# Reshaping a minibinder for a MarR family protein

The target, a MarR family protein from Pseudoruegeria: MTDEIKIDPPLNTIRGLVQDVVEHMDTLAQQIRDKEGSMAVRPSDIRTLQHIVRRPRTLNDLSEAQGISRQAAHSSVQRLLEKGLIEFDFVEGSKRDKVARMSKLGHELRTKHSRSFMAAEERIAEIIGREKLEDLRATLEKIAREF

The starting minibinder, 90 residues long: HHYHHLSPSERREALRFAIRRMISITLFFLSYLKDFLKSQAKKDGGGGDDDDDDDDDDDDYSLEDFAFYAPAFLPSISSVFQEILAILAA

The predicted pose of the binder on its target:
Amino acid sequence: MTDEIKIDPPLNTIRGLVQDVVEHMDTLAQQIRDKEGSMAVRPSDIRTLQHIVRRPRTLNDLSEAQGISRQAAHSSVQRLLEKGLIEFDFVEGSKRDKVARMSKLGHELRTKHSRSFMAAEERIAEIIGREKLEDLRATLEKIAREF
Amino acid sequence: HHYHHLSPSERREALRFAIRRMISITLFFLSYLKDFLKSQAKKDGGGGDDDDDDDDDDDDYSLEDFAFYAPAFLPSISSVFQEILAILAA
């Protein structure tokens, strides 16, 4: 019942192309942040922040949302706490529920980070045009919502 | 390093922020220690007790995890504490 693949898969799979575009966007965004002298934050810790900006999160939530180990989530939270980008505290009215939440500095960093990604999107608009960029956005949103 | 250029008001705010960071790091580690001890008491207690609390986070807390997490606490606290000392020296 096992079939051997007799042909090579296409080199330009959608997954591979999306990964390539993300890498280009990340590179450009990082160059912009470097020119602005922004605080250095690991890409993995930026991903952690993006989850926390949506709502306060427990350590297990962060582990599950990112598909990373509890050790990696713990280390990410620790580094963010050290930099003052998040705070760790109890949920108001609860003595049990403990969450990481964004600090004022974390919101400021996230805003700068968001601007750098907007600049990366402007580069995409230069390549394919604004109309196609907005069509791409809508298509990706539909896929993400319905997948 | 940049603290000697701050106004007195800005230095006080930097100090408050550093202290809050220390508190958050400490609370995070203490929260982990409490959960670790609770997890170990379940393993030692055998059975019969209802060990449900309203927290669904009953993950296995290993000695391997402890050995990974505990060494990171001191460098983190020390880093923030050195920042506090730099603010006070300015």

The site follows a target helix bearing Arg70, Gln71, His74, Ser75, Val77, Gln78, Leu81 and Glu82. Around it lie the target's Gly84 in a loop, Phe88 and Lys98 on strands, and Leu59 and Leu105 on other helices. The binder meets this surface with two helices joined by an aspartate-rich loop.

Every structure and binding outcome here is predicted, not measured. Each design is made from the running best, initially the starting sequence, and compared with it.

## The acidic loop and the second helix

The first design is D59E/F68V. In the binder's loop, Asp59 forms a salt bridge with target Arg70, while Phe68 on the second helix rests against target Gln71. The variant should bind about as well as the running best, so neither change is kept.

Glu59 still lies against the arginine but loses the salt bridge, and the smaller Val68 only grazes the glutamine. Neither original interaction seems essential.

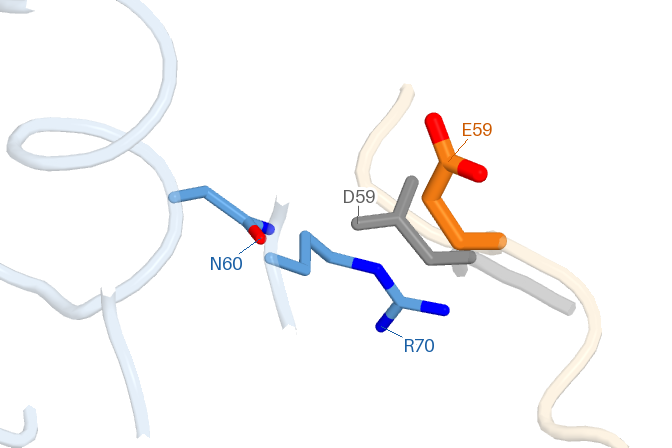
D59E beside target Asn60 and Arg70, with the old side chain in gray, the new one in orange and target residues in blue. These views use one predicted model apiece and draw its polar contacts as dashes; the text follows the consensus of the predictions, so the two can differ.

D56L replaces a binder loop aspartate that has no lasting contact with the target. Checked in silico, it looks like a wash, and the starting design stays. Leu56 finds no partner either, and although binder Ser76 gains a hydrogen bond to target Glu82, no benefit shows.

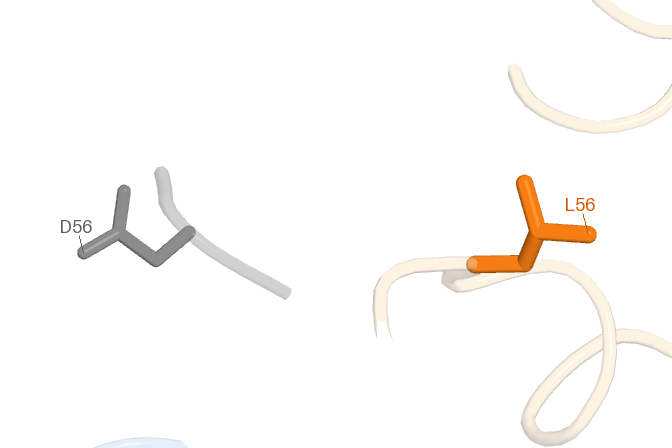
D56L, with the old binder laid onto the new pose and no target residue close enough to draw.

D56L/A72E pairs that loop change with one on the binder's second helix, where Ala72 just brushes target Gln78. The model says the pair strengthens the interface, and it becomes the running best.

Glu72 hydrogen-bonds to target Ser75 and, through its backbone, to target Gln78. Binder Phe28 now reaches target Leu59, though the binder's Ser24 and Ser31 lose contacts with target Phe88, and its Ser76 loses a bond to target Gln78. Since D56L alone makes no difference, the gain probably comes from glutamate reaching a polar partner that alanine cannot.

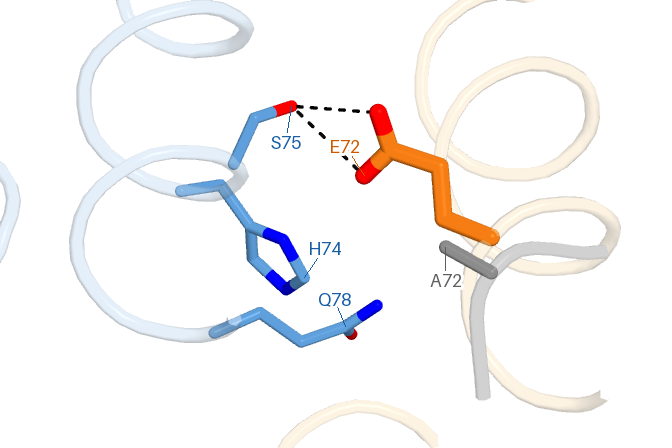
A72E with target His74, Ser75 and Gln78.

## The hydrophobic patch and its polar border

F28L alters the binder's first helix, where Phe28 nestles among target Leu59, His74, Val77, Gln78, Leu81 and Phe88. The change leaves the binder's predicted hold looser than that of the running best, and it is dropped.

Leu28 touches the same residues, and binder Ser24 gains contacts, but hydrogen bonds from binder Ser31 to target Lys98 and from binder Asp65 to target Gln71 disappear. Leucine probably fills this largely hydrophobic patch less completely than a broad aromatic ring does.

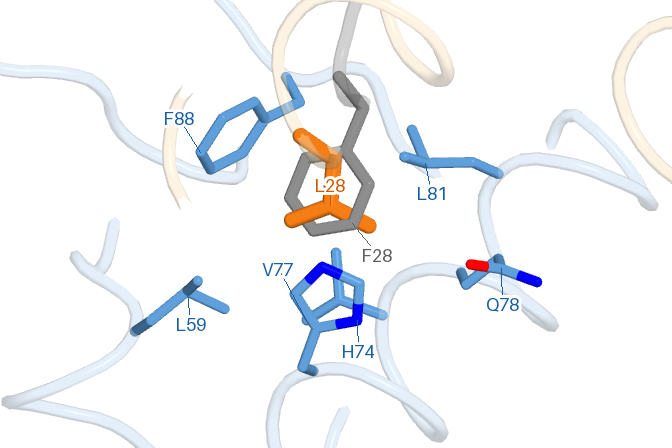
F28L among target Leu59, His74, Val77, Gln78, Leu81 and Phe88.

Y69N/L74D changes the binder's second helix. Tyr69 lies against target Gln71 and His74, while Leu74 has no stable target contact. Predicted binding worsens, and the pair is set aside.

Asn69 keeps both neighbours and hydrogen-bonds to the target's Ser75 and Gln71 backbone, while Asp74 stays out of contact. A charge in place of leucine could disturb the binder's own packing, and aspartate suits helices poorly, but this design alone cannot separate the two changes.

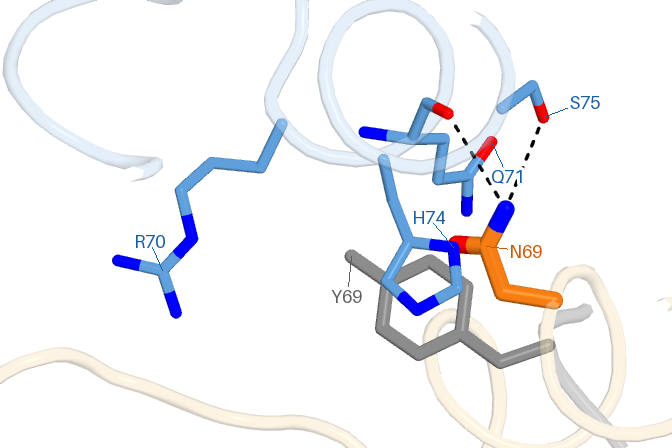
Y69N with target Arg70, Gln71, His74 and Ser75.

F73L replaces a ring on the binder's second helix that only skims target Gln78. With it in place, predicted binding falls steeply, and Phe73 stays.

No reliable bound arrangement emerges. So faint a target contact does not explain the loss; the ring may instead support the binder's own fold.

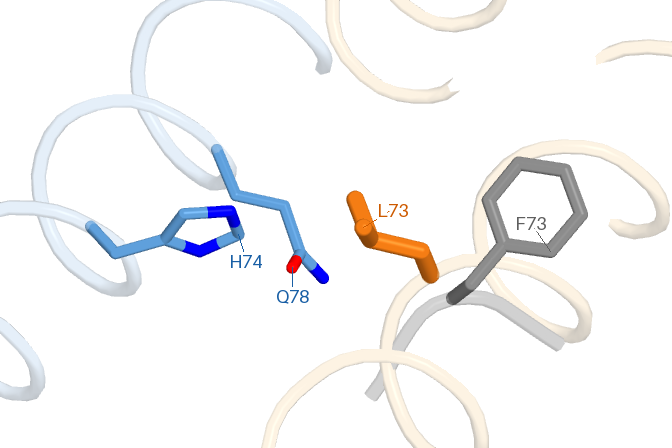
F73L with target His74 and Gln78.

S24N lengthens a residue on the binder's first helix that scarcely reaches target Leu81. The variant is expected to bind as well as the running best, and it is not adopted.

Asn24 settles against target Leu81 and Glu87 and hydrogen-bonds to the backbone of target Phe88. Extra contacts need not help, perhaps because a polar group must give up bonds to water to make them.

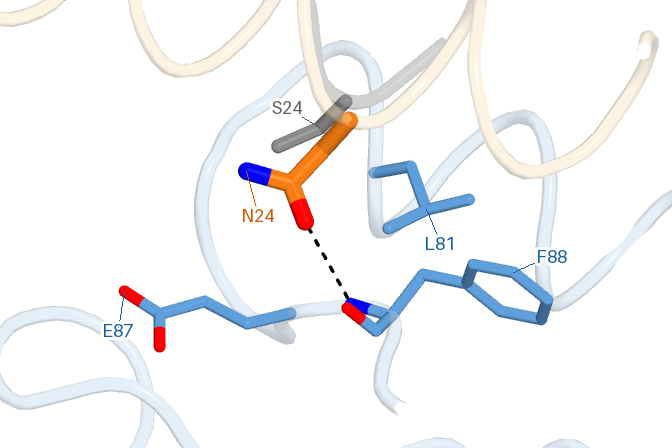
S24N with target Leu81, Glu87 and Phe88.

I25V trims the adjacent binder residue, Ile25, which sits against target Leu81 and Glu82. In silico this looks like an upgrade, and Val25 joins D56L/A72E in the running best.

Valine keeps the same partners, so the contacts do not explain the gain. A branched side chain one carbon smaller may simply fit more comfortably.

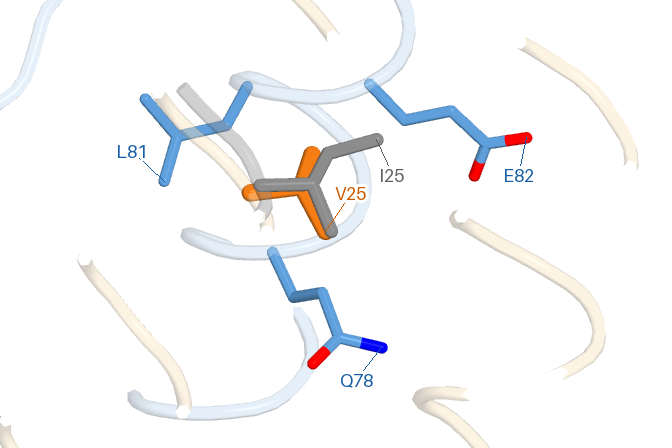
I25V with target Gln78, Leu81 and Glu82.

## The rim of the interface

Q82A shortens binder Gln82, a second-helix residue with no persistent target contact. The model says the interface remains intact but no better, so the change is not kept. Ala82 makes no contact either, which suggests that this position has little part in recognition.

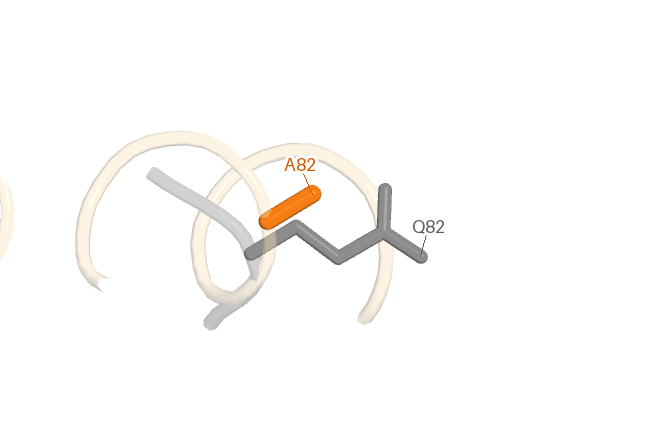
Q82A, with no target residue near enough to draw.

Y32L replaces a tyrosine on the binder's first helix that lightly touches target His74. It leaves the computed hold on the target looser, and Tyr32 is retained.

Leu32 actually makes fuller contact with the histidine, while binder Asp60 loses touch with target Arg70. The cause is unclear, though the larger ring may help position neighbouring parts of the binder.

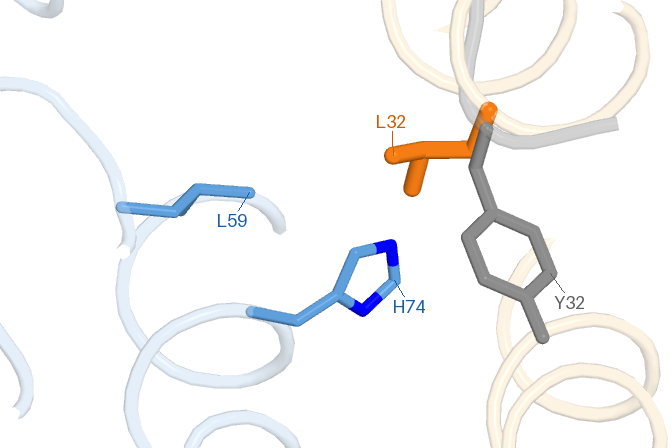
Y32L with target Leu59 and His74.

F17S/L27E makes two positions on the binder's first helix polar. Phe17 covers target Gly84 and Leu105, whereas Leu27 has no steady partner in the running best. Modelled binding worsens, and both changes are discarded.

Neither new residue engages the target. Glycine leaves backbone exposed for a flat ring to lie on, so losing Phe17 is a plausible cause, although Glu27 may contribute.

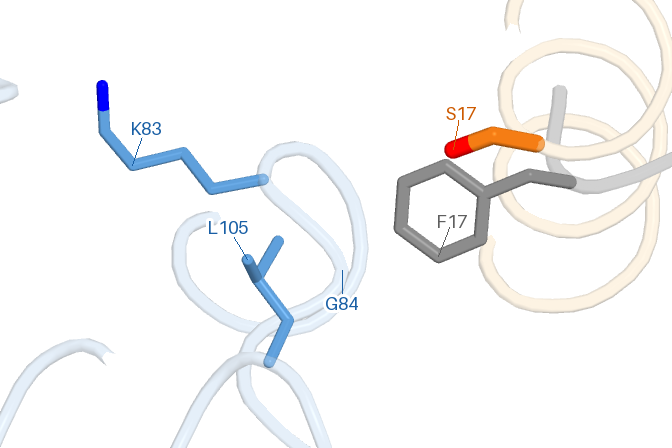
F17S with target Lys83, Gly84 and Leu105.

F17M/D55E swaps that same ring for a flexible hydrophobic chain and lengthens binder Asp55, which forms a salt bridge from the loop to target Arg96. With both in place, predicted binding falls, and the running best stands.

Met17 fails to keep the ring's contacts, and Glu55 loses the salt bridge, merely brushing target Lys95. Either loss could matter, but neither serine nor methionine reproduces the packing of Phe17.

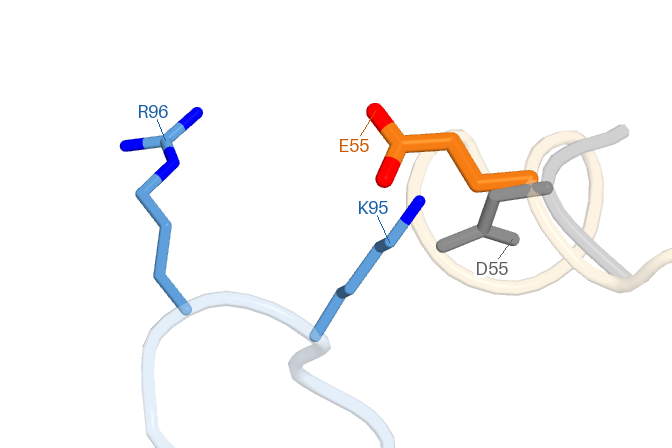
D55E with target Lys95 and Arg96.

R21A/S79R changes both binder helices. Arg21 hydrogen-bonds to the backbone of target Glu82 and rests on target Gly84, while Ser79 only grazes that glutamate. The variant is predicted to bind far less tightly than the running best and is rejected.

The binder shifts, and neither new residue holds a contact. Its Phe17 leaves target Gly84 and Leu105, and its Phe28 leaves target Leu59. Arg21 may pin this end of the helix in place, though the pair does not isolate its role.

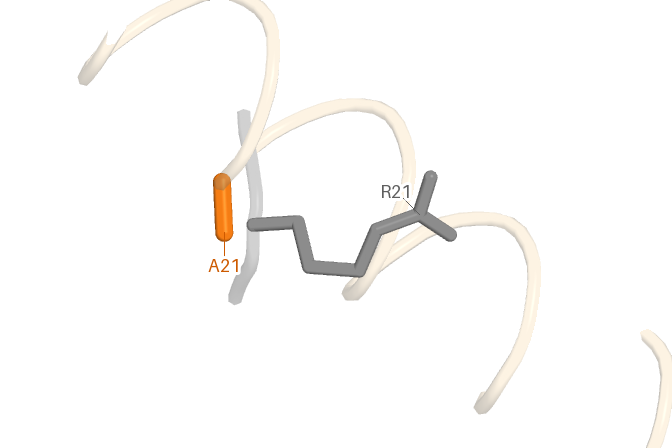
R21A, with the old binder laid onto the new pose and no target residue within drawing range.

## Along the target helix

Y69N now comes alone. In the running best, binder Tyr69 lies against target Gln71 and His74 and hydrogen-bonds to the backbone of target Arg70. Checked computationally, the change looks like an upgrade, and it is carried forward.

Asn69 keeps the packing and hydrogen-bonds to the target's His74, Ser75 and Gln71 backbone, while binder Tyr32 closes onto target His74. A compact amide that both donates and accepts hydrogen bonds seems well suited to this polar stretch. The result also points to L74D as the likely liability in Y69N/L74D, although that design lacks Val25.

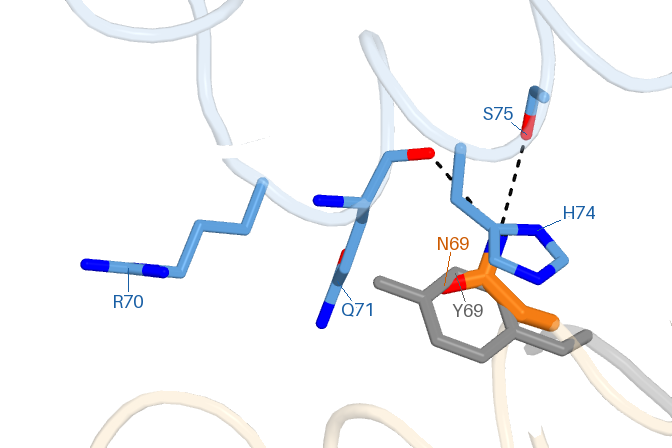
Y69N beside target Arg70, Gln71, His74 and Ser75.

I23R/D65N changes binder Ile23, on the first helix and out of contact with the target, and binder Asp65, on the second helix and hydrogen-bonded to target Gln71. The model says the pair greatly weakens the interface, so it is dropped.

Arg23 gains a salt bridge to target Asp89, and Asn65 keeps its bond. However, binder Asn69 loses target Gln71, and binder Val25 loses target Glu82. The arginine may pull the binder out of alignment, or the lost isoleucine or negative charge may matter; the design cannot tell these apart.

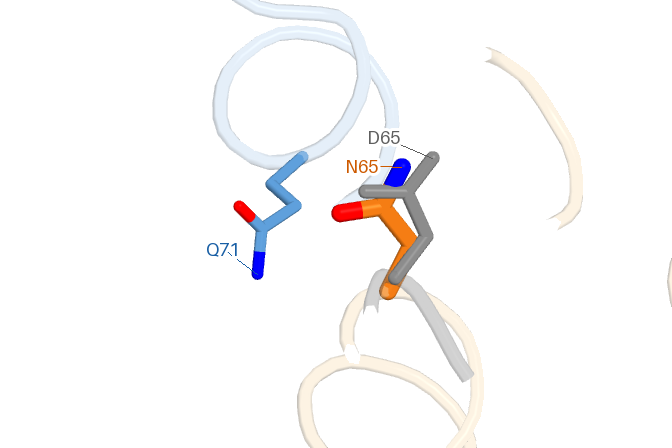
D65N with target Gln71.

F28R puts arginine where the binder's Phe28 fills the patch around target Val77, Leu81 and Phe88. It leaves the predicted hold far looser, and Phe28 remains.

The model can no longer place the binder with confidence. Burying a charge among nonpolar side chains is probably costly, on top of losing the ring.

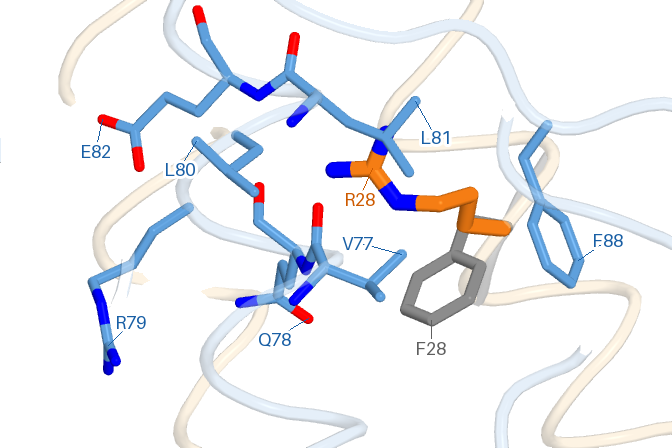
F28R, with the variant laid onto the earlier design's pose, among target Val77, Gln78, Arg79, Leu80, Leu81, Glu82 and Phe88.

S79R is next tried alone, at a point where binder Ser79 hydrogen-bonds to target Glu82. Predicted binding holds, and the running best is unchanged.

The binder's new arginine forms a salt bridge with the same glutamate, apparently an even trade. This tolerance suggests that R21A drives the loss in R21A/S79R, though the running best has since acquired Asn69.

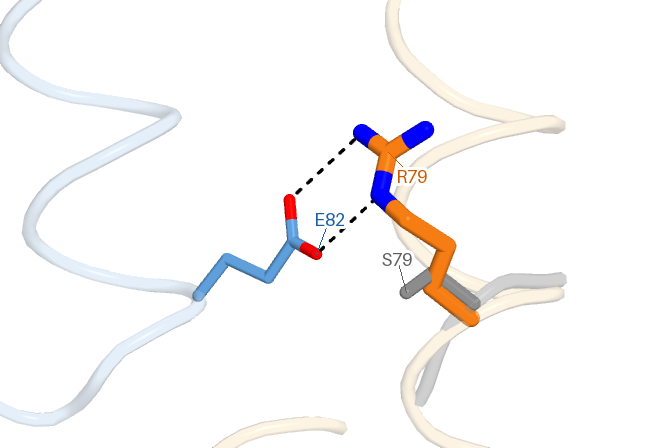
S79R with target Glu82.

## The loop and the first helix

D60I replaces a binder loop aspartate that makes only glancing contact with target Arg70. With it in place, computed binding stays level, and the change is not kept. Ile60 touches the arginine just as lightly, so the charge here seems to contribute little.

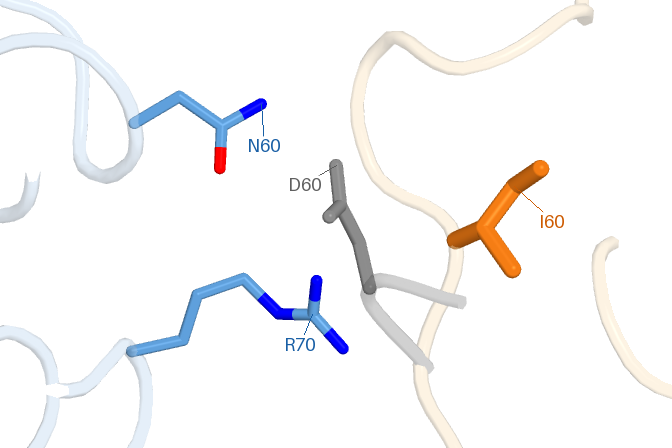
D60I with target Asn60 and Arg70.

F28L/S31D changes the binder's Phe28, in the hydrophobic patch, together with its Ser31, which hydrogen-bonds to target Lys98. The variant is expected to bind far less tightly than the running best and is discarded.

Aspartate might seem a natural partner for lysine, yet no dependable complex is predicted. The loss exceeds that of F28L alone in an earlier background, hinting that Asp31 adds a penalty, perhaps by unsettling the helix.

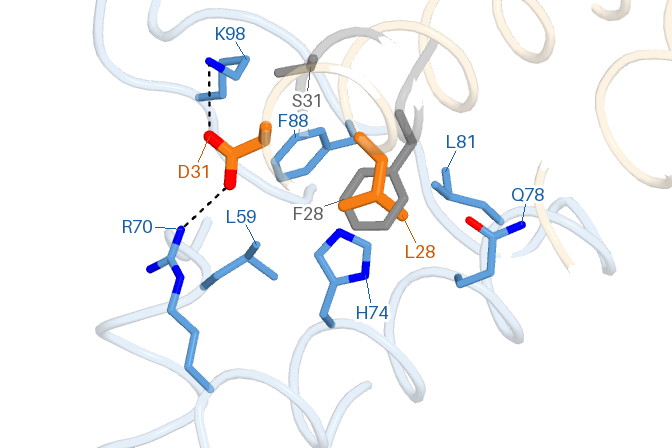
F28L/S31D with target Leu59, Arg70, His74, Gln78, Leu81, Phe88 and Lys98.

## The whole interface

The best design overall carries I25V/D56L/Y69N/A72E. It is predicted to bind far better than the start, and its interface is modelled with confidence.

Its sequence is: HHYHHLSPSERREALRFAIRRMISVTLFFLSYLKDFLKSQAKKDGGGGDDDDDDDLDDDDYSLEDFAFNAPEFLPSISSVFQEILAILAA

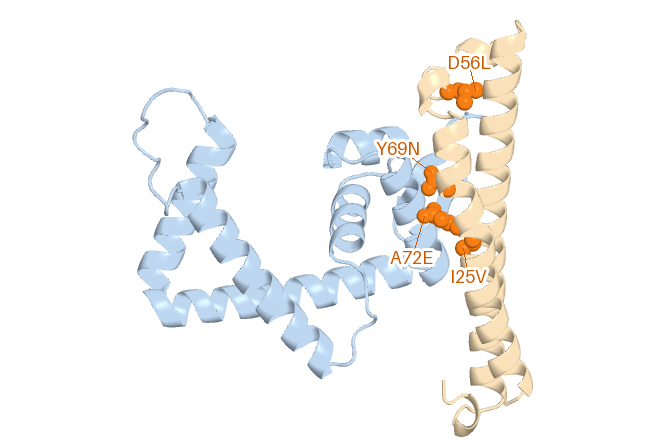
The final complex, with the target in pale blue, the binder in pale orange and side chains that differ from the start as orange spheres.

On the binder's first helix, the predictions favor an aromatic anchor, Phe28, in the patch around target Val77, Leu81 and Phe88, with a small hydrophobic Val25 alongside. They favor keeping Tyr32 near target His74. On the less direct evidence of paired changes, they also favor Phe17 over target Gly84 and Leu105, Arg21 at the backbone of target Glu82, and Ser31 beside target Lys98.

On the second helix, they favor hydrogen-bonding side chains, Asn69 and Glu72, facing the target's Gln71, His74, Ser75 and Gln78. Binder positions 24, 79 and 82 and loop positions 56, 59 and 60 tolerate the changes tried, with no clear benefit of their own.

The predictions argue against shrinking or charging the anchor, and against replacing the binder's Phe73 or, less certainly, its Leu74 and Ile23. These hydrophobic residues hardly meet the target, but they may hold the binder in the shape that does.